Student: The target is the eukaryotic transcription elongation factor 1 homolog: MGKRKSSSKPPPKKARATLATTFTCLFCNHEKSVTVKVDKKAGVGTLNCNVCAQNFQCGANYLSAPIDIYSEWVDAAGK

The starting minibinder is: SKRRVLRLIAYLERRFREILEGEEAEVARRLLRRARRKVREASSEGEAVRILRRYARMILEAFEDEPDADEIREIVEEVLRELQ

Structure prediction before any mutation:
Amino acid sequence: MGKRKSSSKPPPKKARATLATTFTCLFCNHEKSVTVKVDKKAGVGTLNCNVCAQNFQCGANYLSAPIDIYSEWVDAAGK
Amino acid sequence: SKRRVLRLIAYLERRFREILEGEEAEVARRLLRRARRKVREASSEGEAVRILRRYARMILEAFEDEPDADEIREIVEEVLRELQ
């Protein structure tokens, strides 16, 4: 899937591959600088900013998407 | 008033039920439910507006690469204009 030969059809986009997994940092405001990862086996979501090193973690379940973790951070930061 | 903000959340919920399916629909529903809860807890109309504006921008960012991104943006930006 990362590499396509000349024939192509769009991959099915109903997997989480099309929803964003990177976001704007609440502290340094750099776009796409916060990467969110969801470890469904461990039940934990984490995020880190690759510019200012802010980080956050919270609980997650197998239905959690990256944006759910990010929204927890937004709420926790009082933003 | 907060009532107007809650109506705008309901509008987003309705429109997204019409155009989204699968995981995308579930994500949008969870985000809007969170937004509704926080708006109900808000102590002022100003706080409620700030909450919905924040969630609207999160939706725009989360869905920016979706096949339906233009329609989602149109709907969300209509709400953002109504919040001014």

Tutor: All structures and binding outcomes here are a model's predictions, with nothing measured.

Student: What does E24P do?

Tutor: It leaves the score essentially unchanged, so the parent stays. E24, in the binder's second helix, rests against L19 in a target loop, whereas proline only grazes it. Binder R34 also stops packing against target E72. Neither contact seems essential.

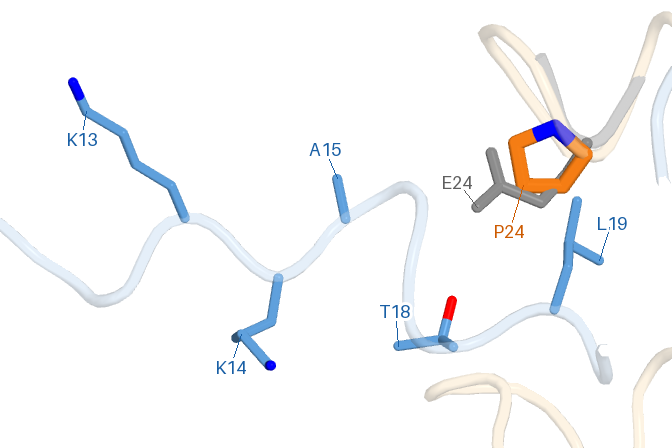
E24P near target T18 and L19, with the old side chain gray, the new one orange and target residues blue. In every panel, a dashed line is a polar contact in that particular model; the discussion ignores those that don't recur across predictions.

Student: And E24W?

Tutor: That is computed to be unfavorable. Tryptophan spreads across target A17, T18 and L19, but binder E66 loses its packing and backbone hydrogen bond with L19. The bulky ring may gain its contacts at E66's expense.

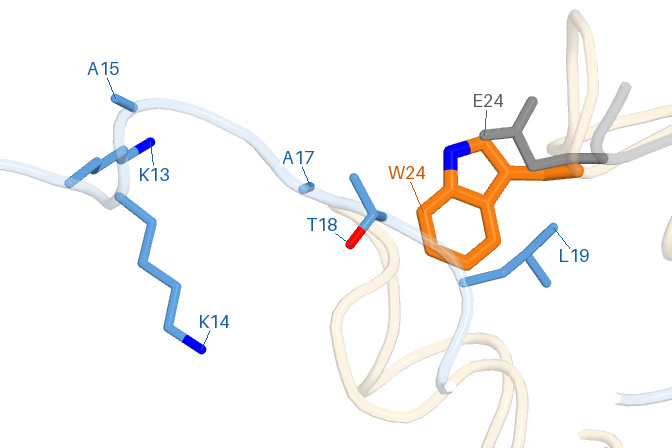
E24W beside target A17, T18 and L19.

Student: What about R54M, in the third helix?

Tutor: This mutant is expected to be a stronger binder and becomes the parent. Arginine lay against target V74 and K79 and hydrogen-bonded to the K79 backbone, while methionine only brushes them. However, binder K38 gains a salt bridge with target D75, and binder R50 takes over the backbone bond. Removing a positive charge near the target's lysine may help these neighbors settle.

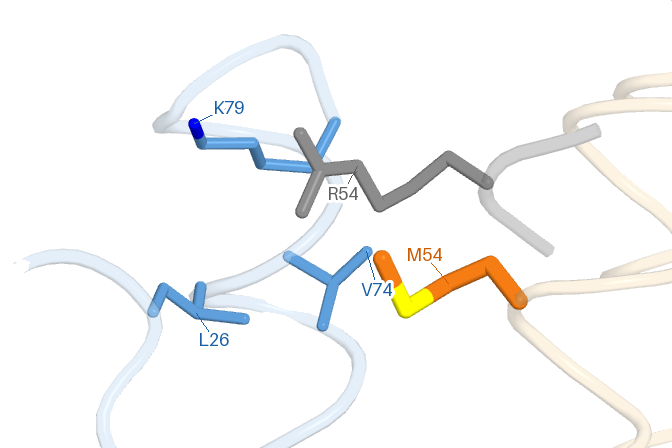
R54M with target L26, V74 and K79.

Student: How does L31W/A62P/F63N/D65G fare?

Tutor: It is far inferior by the score, and the model cannot place it reliably. In the parent, binder L31 and A62 touch target I67, A62 makes a backbone hydrogen bond with target A20, and binder F63 covers target L19. Proline could distort the helix and asparagine removes a hydrophobic ring, but no edit can be blamed individually.

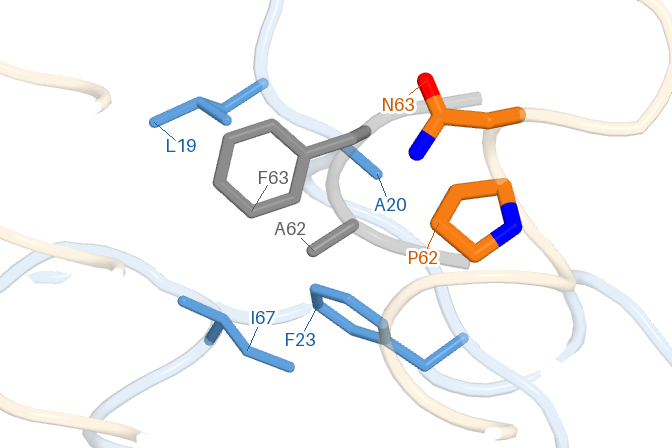
A62P and F63N laid onto the parent's pose, near target L19, A20 and I67.

Student: And L31F/R34N/R50I/E64Q?

Tutor: The combination is computed to be highly unfavorable, again without a dependable bound structure. It gives up the side chains that form salt bridges from binder R34 to target E72 and D75, and from binder E64 to target K32. It also removes R50's hydrogen-bonding group and adds bulk beside target I67. Any of these could contribute.

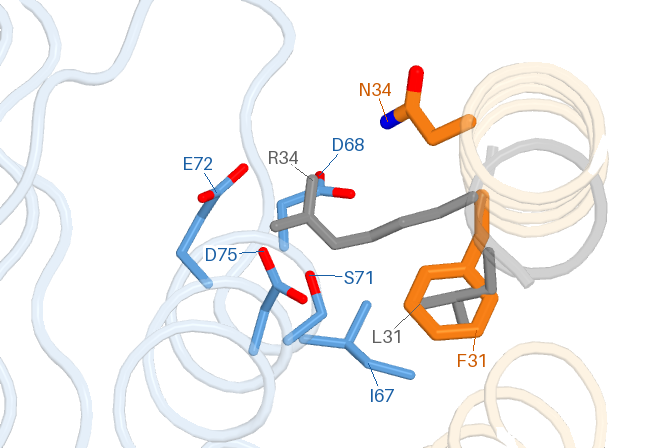
R34N and L31F with target I67, S71, E72 and D75.

Student: What happens with E61Q alone?

Tutor: The score hardly moves, and the parent is kept. E61, in the binder's third helix, packs against target F23 and T24 and hydrogen-bonds to both the backbone and side chain of T24. Glutamine keeps the F23 contact and the backbone bond, suggesting that the charge is dispensable.

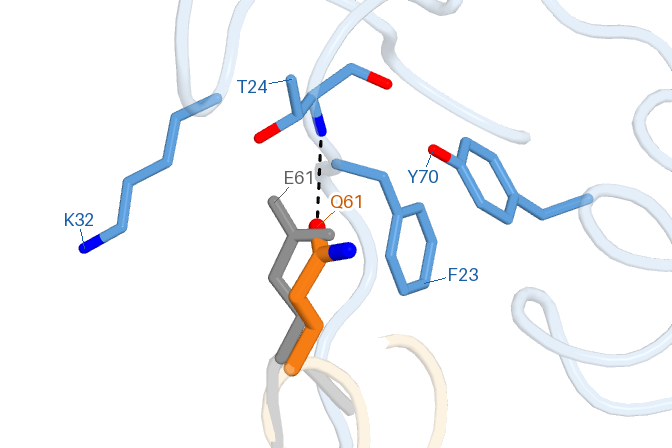
E61Q beside target F23 and T24.

Student: And E61D?

Tutor: A weaker binder is expected. Aspartate keeps the charge but is a carbon shorter. It loses the bonds to target T24 and only skims target A20 and F23. Taken with glutamine, this suggests that reach matters more than charge here.

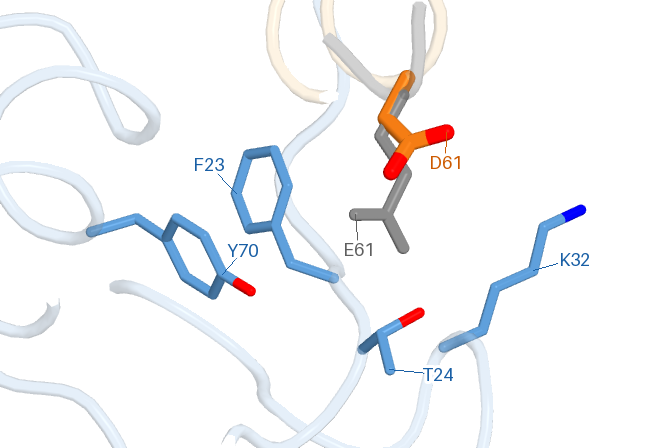
E61D beside target F23 and T24.

Student: What does R34Y do?

Tutor: It is inferior by the score. From the binder's second helix, arginine hydrogen-bonds to S71 and forms salt bridges with E72 and D75, all on a target helix. Tyrosine still touches S71 and finds a hydrogen bond to target D68, but cannot replace the salt bridges. Binder E24, K38 and R50 lose contacts too. This acidic surface seems to prefer a long, positive side chain.

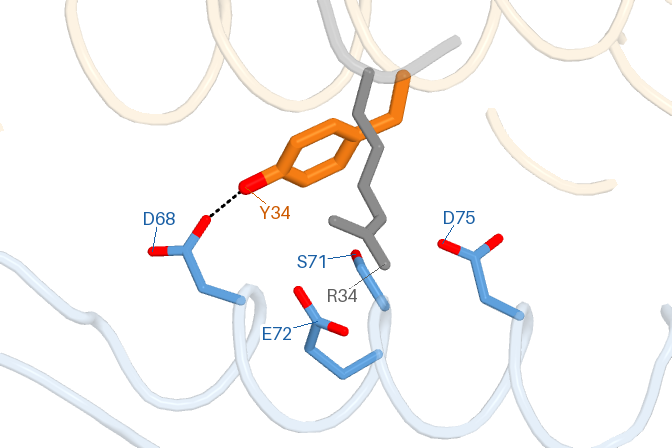
R34Y among target D68, S71, E72 and D75.

Student: What about E61D/F63L/E66Q/D70N?

Tutor: This mutant is expected to be a much weaker binder. It includes E61D, already costly alone, and loosens the binder's hold on target L19. Leucine at 63 scarcely reaches it, glutamine at 66 turns to the target backbone at A17 and T18, and binder E24 loses touch too. Binder position 70 has no lasting contact either way. New packing by binder V27 and M54 apparently cannot compensate.

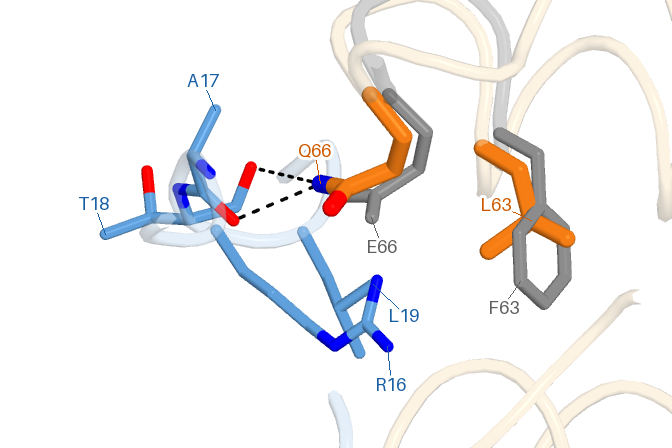
E66Q and F63L near target A17, T18 and L19.

Student: And E66I/P67Q/E71D/E74R?

Tutor: It is level with the parent by the score and is not carried forward. In the binder's loop, isoleucine at 66 gives up the hydrogen bonds to target T18 and L19 but still packs against L19, which may be enough. The other new residues make no persistent target contact. R50's bond to target K79 also disappears.

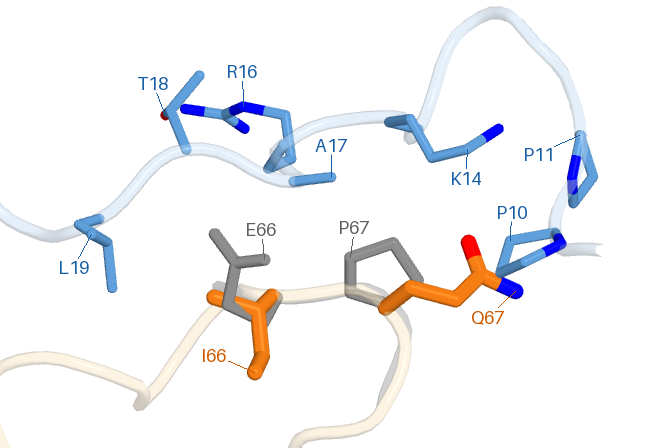
E66I and P67Q near target T18 and L19.

Student: How does R34H/R50Q/A62M/E66M fare?

Tutor: It is computed to be very unfavorable. The binder shifts on the target. Histidine at 34 bonds to target D68 and S71 without arginine's salt bridges, and glutamine at 50 no longer holds target K79. Methionine at 62 touches target F23, with the A20 backbone bond gone, while methionine at 66 lies against target A17 and L19. Binder M58 also comes away from target I67 and S71. Which edit drives the shift is unclear.

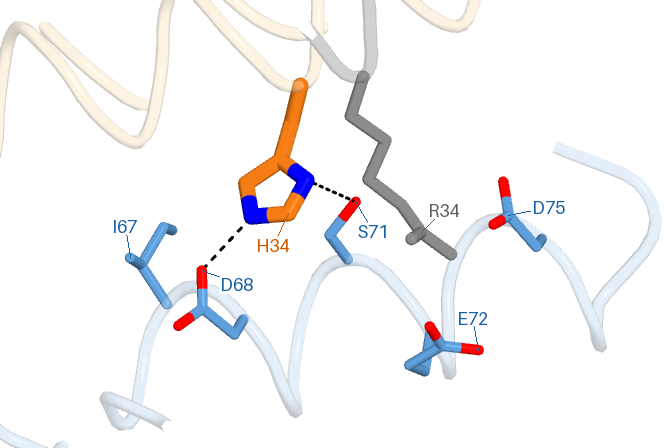
R34H with target D68, S71, E72 and D75.

Student: And E24H/R34L/A62V/F63M?

Tutor: That falls far below the parent by the score, and no trustworthy pose emerges. Leucine cannot form R34's salt bridges, branched valine may crowd the backbone contact with target A20, and the other edits alter side chains that meet target L19. These are possible causes only.

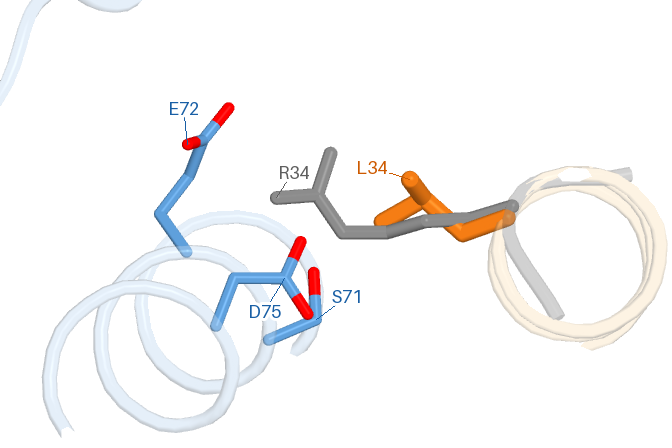
R34L laid onto the parent's pose, beside target S71, E72 and D75.

Student: What about E24D/E61Q/D70E/E71D?

Tutor: It is computed to be about neutral, so the parent remains. Aspartate at 24 makes only glancing contact with target L19, as proline did. Glutamine at 61 again holds target F23 and the T24 backbone. The swaps between acids in the binder's fourth helix have no regular contact with the target.

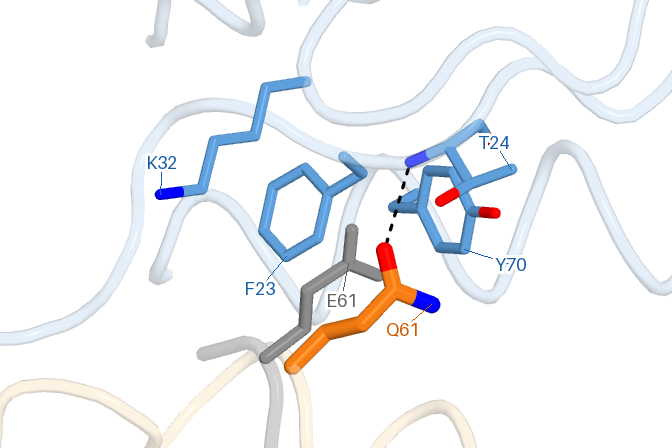
E61Q near target F23 and T24.

Student: And K38R/E61Q/A62G/D65N?

Tutor: This mutant is superior by the score and becomes the parent. Arginine at 38 keeps the salt bridge with target D75 and adds a hydrogen bond to the target's K79 backbone, as R50 lets go of it. Glutamine at 61 bonds to both the backbone and side chain of target T24. Glycine at 62 gives up contact with target I67 but preserves the A20 backbone bond, and position 65 still just grazes target T18. Binder E23 gains a salt bridge with target R16, and binder M54 settles against K79. E61Q was neutral alone and the others are not tested separately, so the credit belongs to the set.

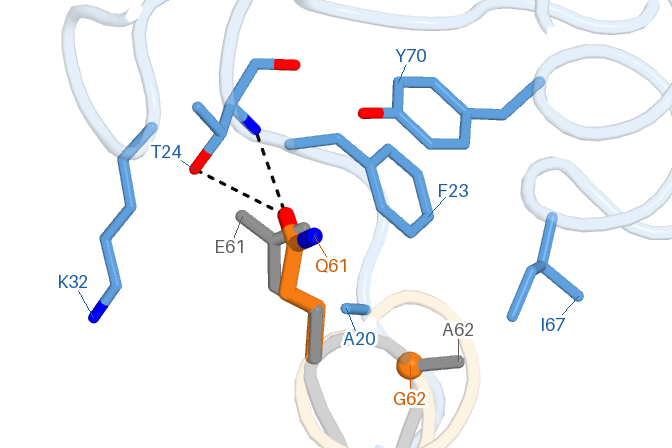
E61Q and A62G with target A20, F23, T24 and I67.

Student: What does V27I/M54I/M58W/P67V do?

Tutor: It is expected to be a far weaker binder, with no convincing placement on the target. In the parent, binder M58 nestles among target I67, Y70, S71 and V74, and M54 meets target L26, V74 and K79. Bulky tryptophan and branched isoleucine may fit where methionine sits only with difficulty, though the edits at 27 and 67 could also matter.

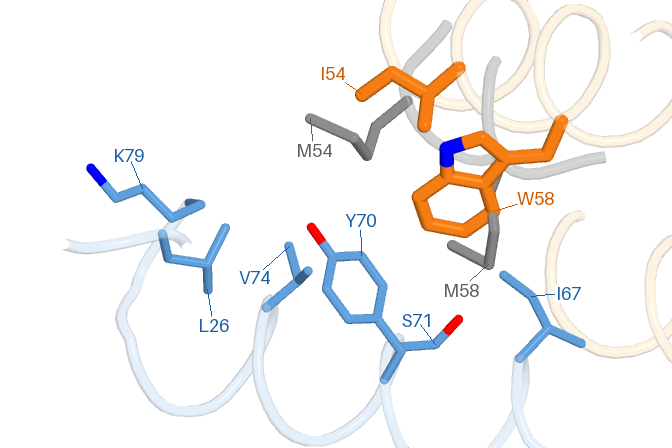
M58W and M54I with target L26, I67, Y70 and V74.

Student: And E23G/R38A/M58S/Q61S?

Tutor: Those edits are computed to be strongly unfavorable, and the binding position is left uncertain. Each shortens a side chain that engages the target: E23 at target R16, R38 at D75 and K79, M58 along the target helix, and Q61 at F23 and T24. The cost probably reflects several losses together.

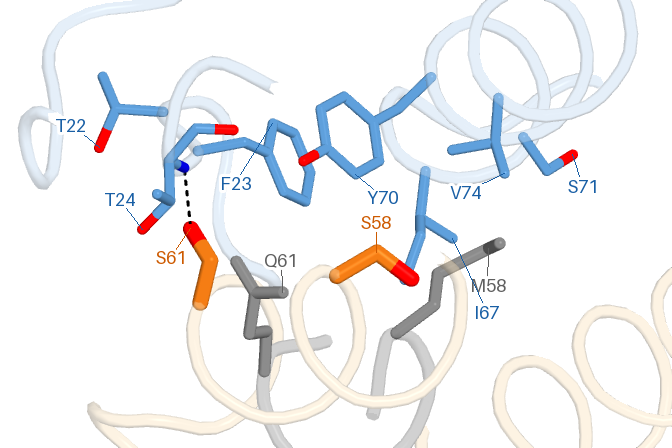
M58S and Q61S with target F23, T24, I67 and V74.

Student: Which design is best overall?

Tutor: The one carrying K38R/R54M/E61Q/A62G/D65N. It is far superior to the start by the score, and its predicted interface is confident. Its sequence is: SKRRVLRLIAYLERRFREILEGEEAEVARRLLRRARRRVREASSEGEAVRILRMYARMILQGFENEPDADEIREIVEEVLRELQ

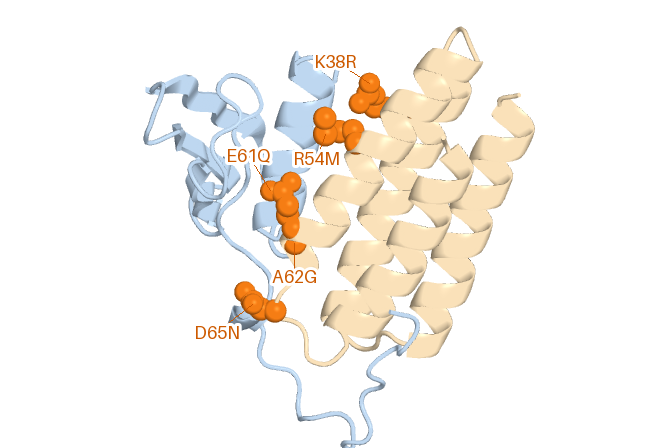
The final complex, with the target pale blue, the binder pale orange and side chains changed from the start as orange spheres.

Student: What does this target want from a binder?

Tutor: The predictions favor long, positive side chains facing its acidic helix: binder R30 at target D68, R34 at E72 and D75, and R38 at D75, where binder Y55 adds a hydrogen bond. Beside these, they favor hydrophobic packing, with binder L31 and M58 at target I67 and M54 near V74. Methionine at 54 and arginine at 34 have direct support from single edits, while the case for the others rests on contacts and combined edits.

Along the target's loop, the predictions favor glutamate or glutamine at binder position 61 to reach T24, a small residue at 62 for the A20 backbone bond, and binder F63 and position 66 against L19. Binder E23 and E64 supply negative partners for target R16 and K32.

They argue against tryptophan at 24, aspartate at 61 and tyrosine at 34. More tentatively, avoid other uncharged replacements for R34, large changes in size at 58, and anything bigger than alanine at 62.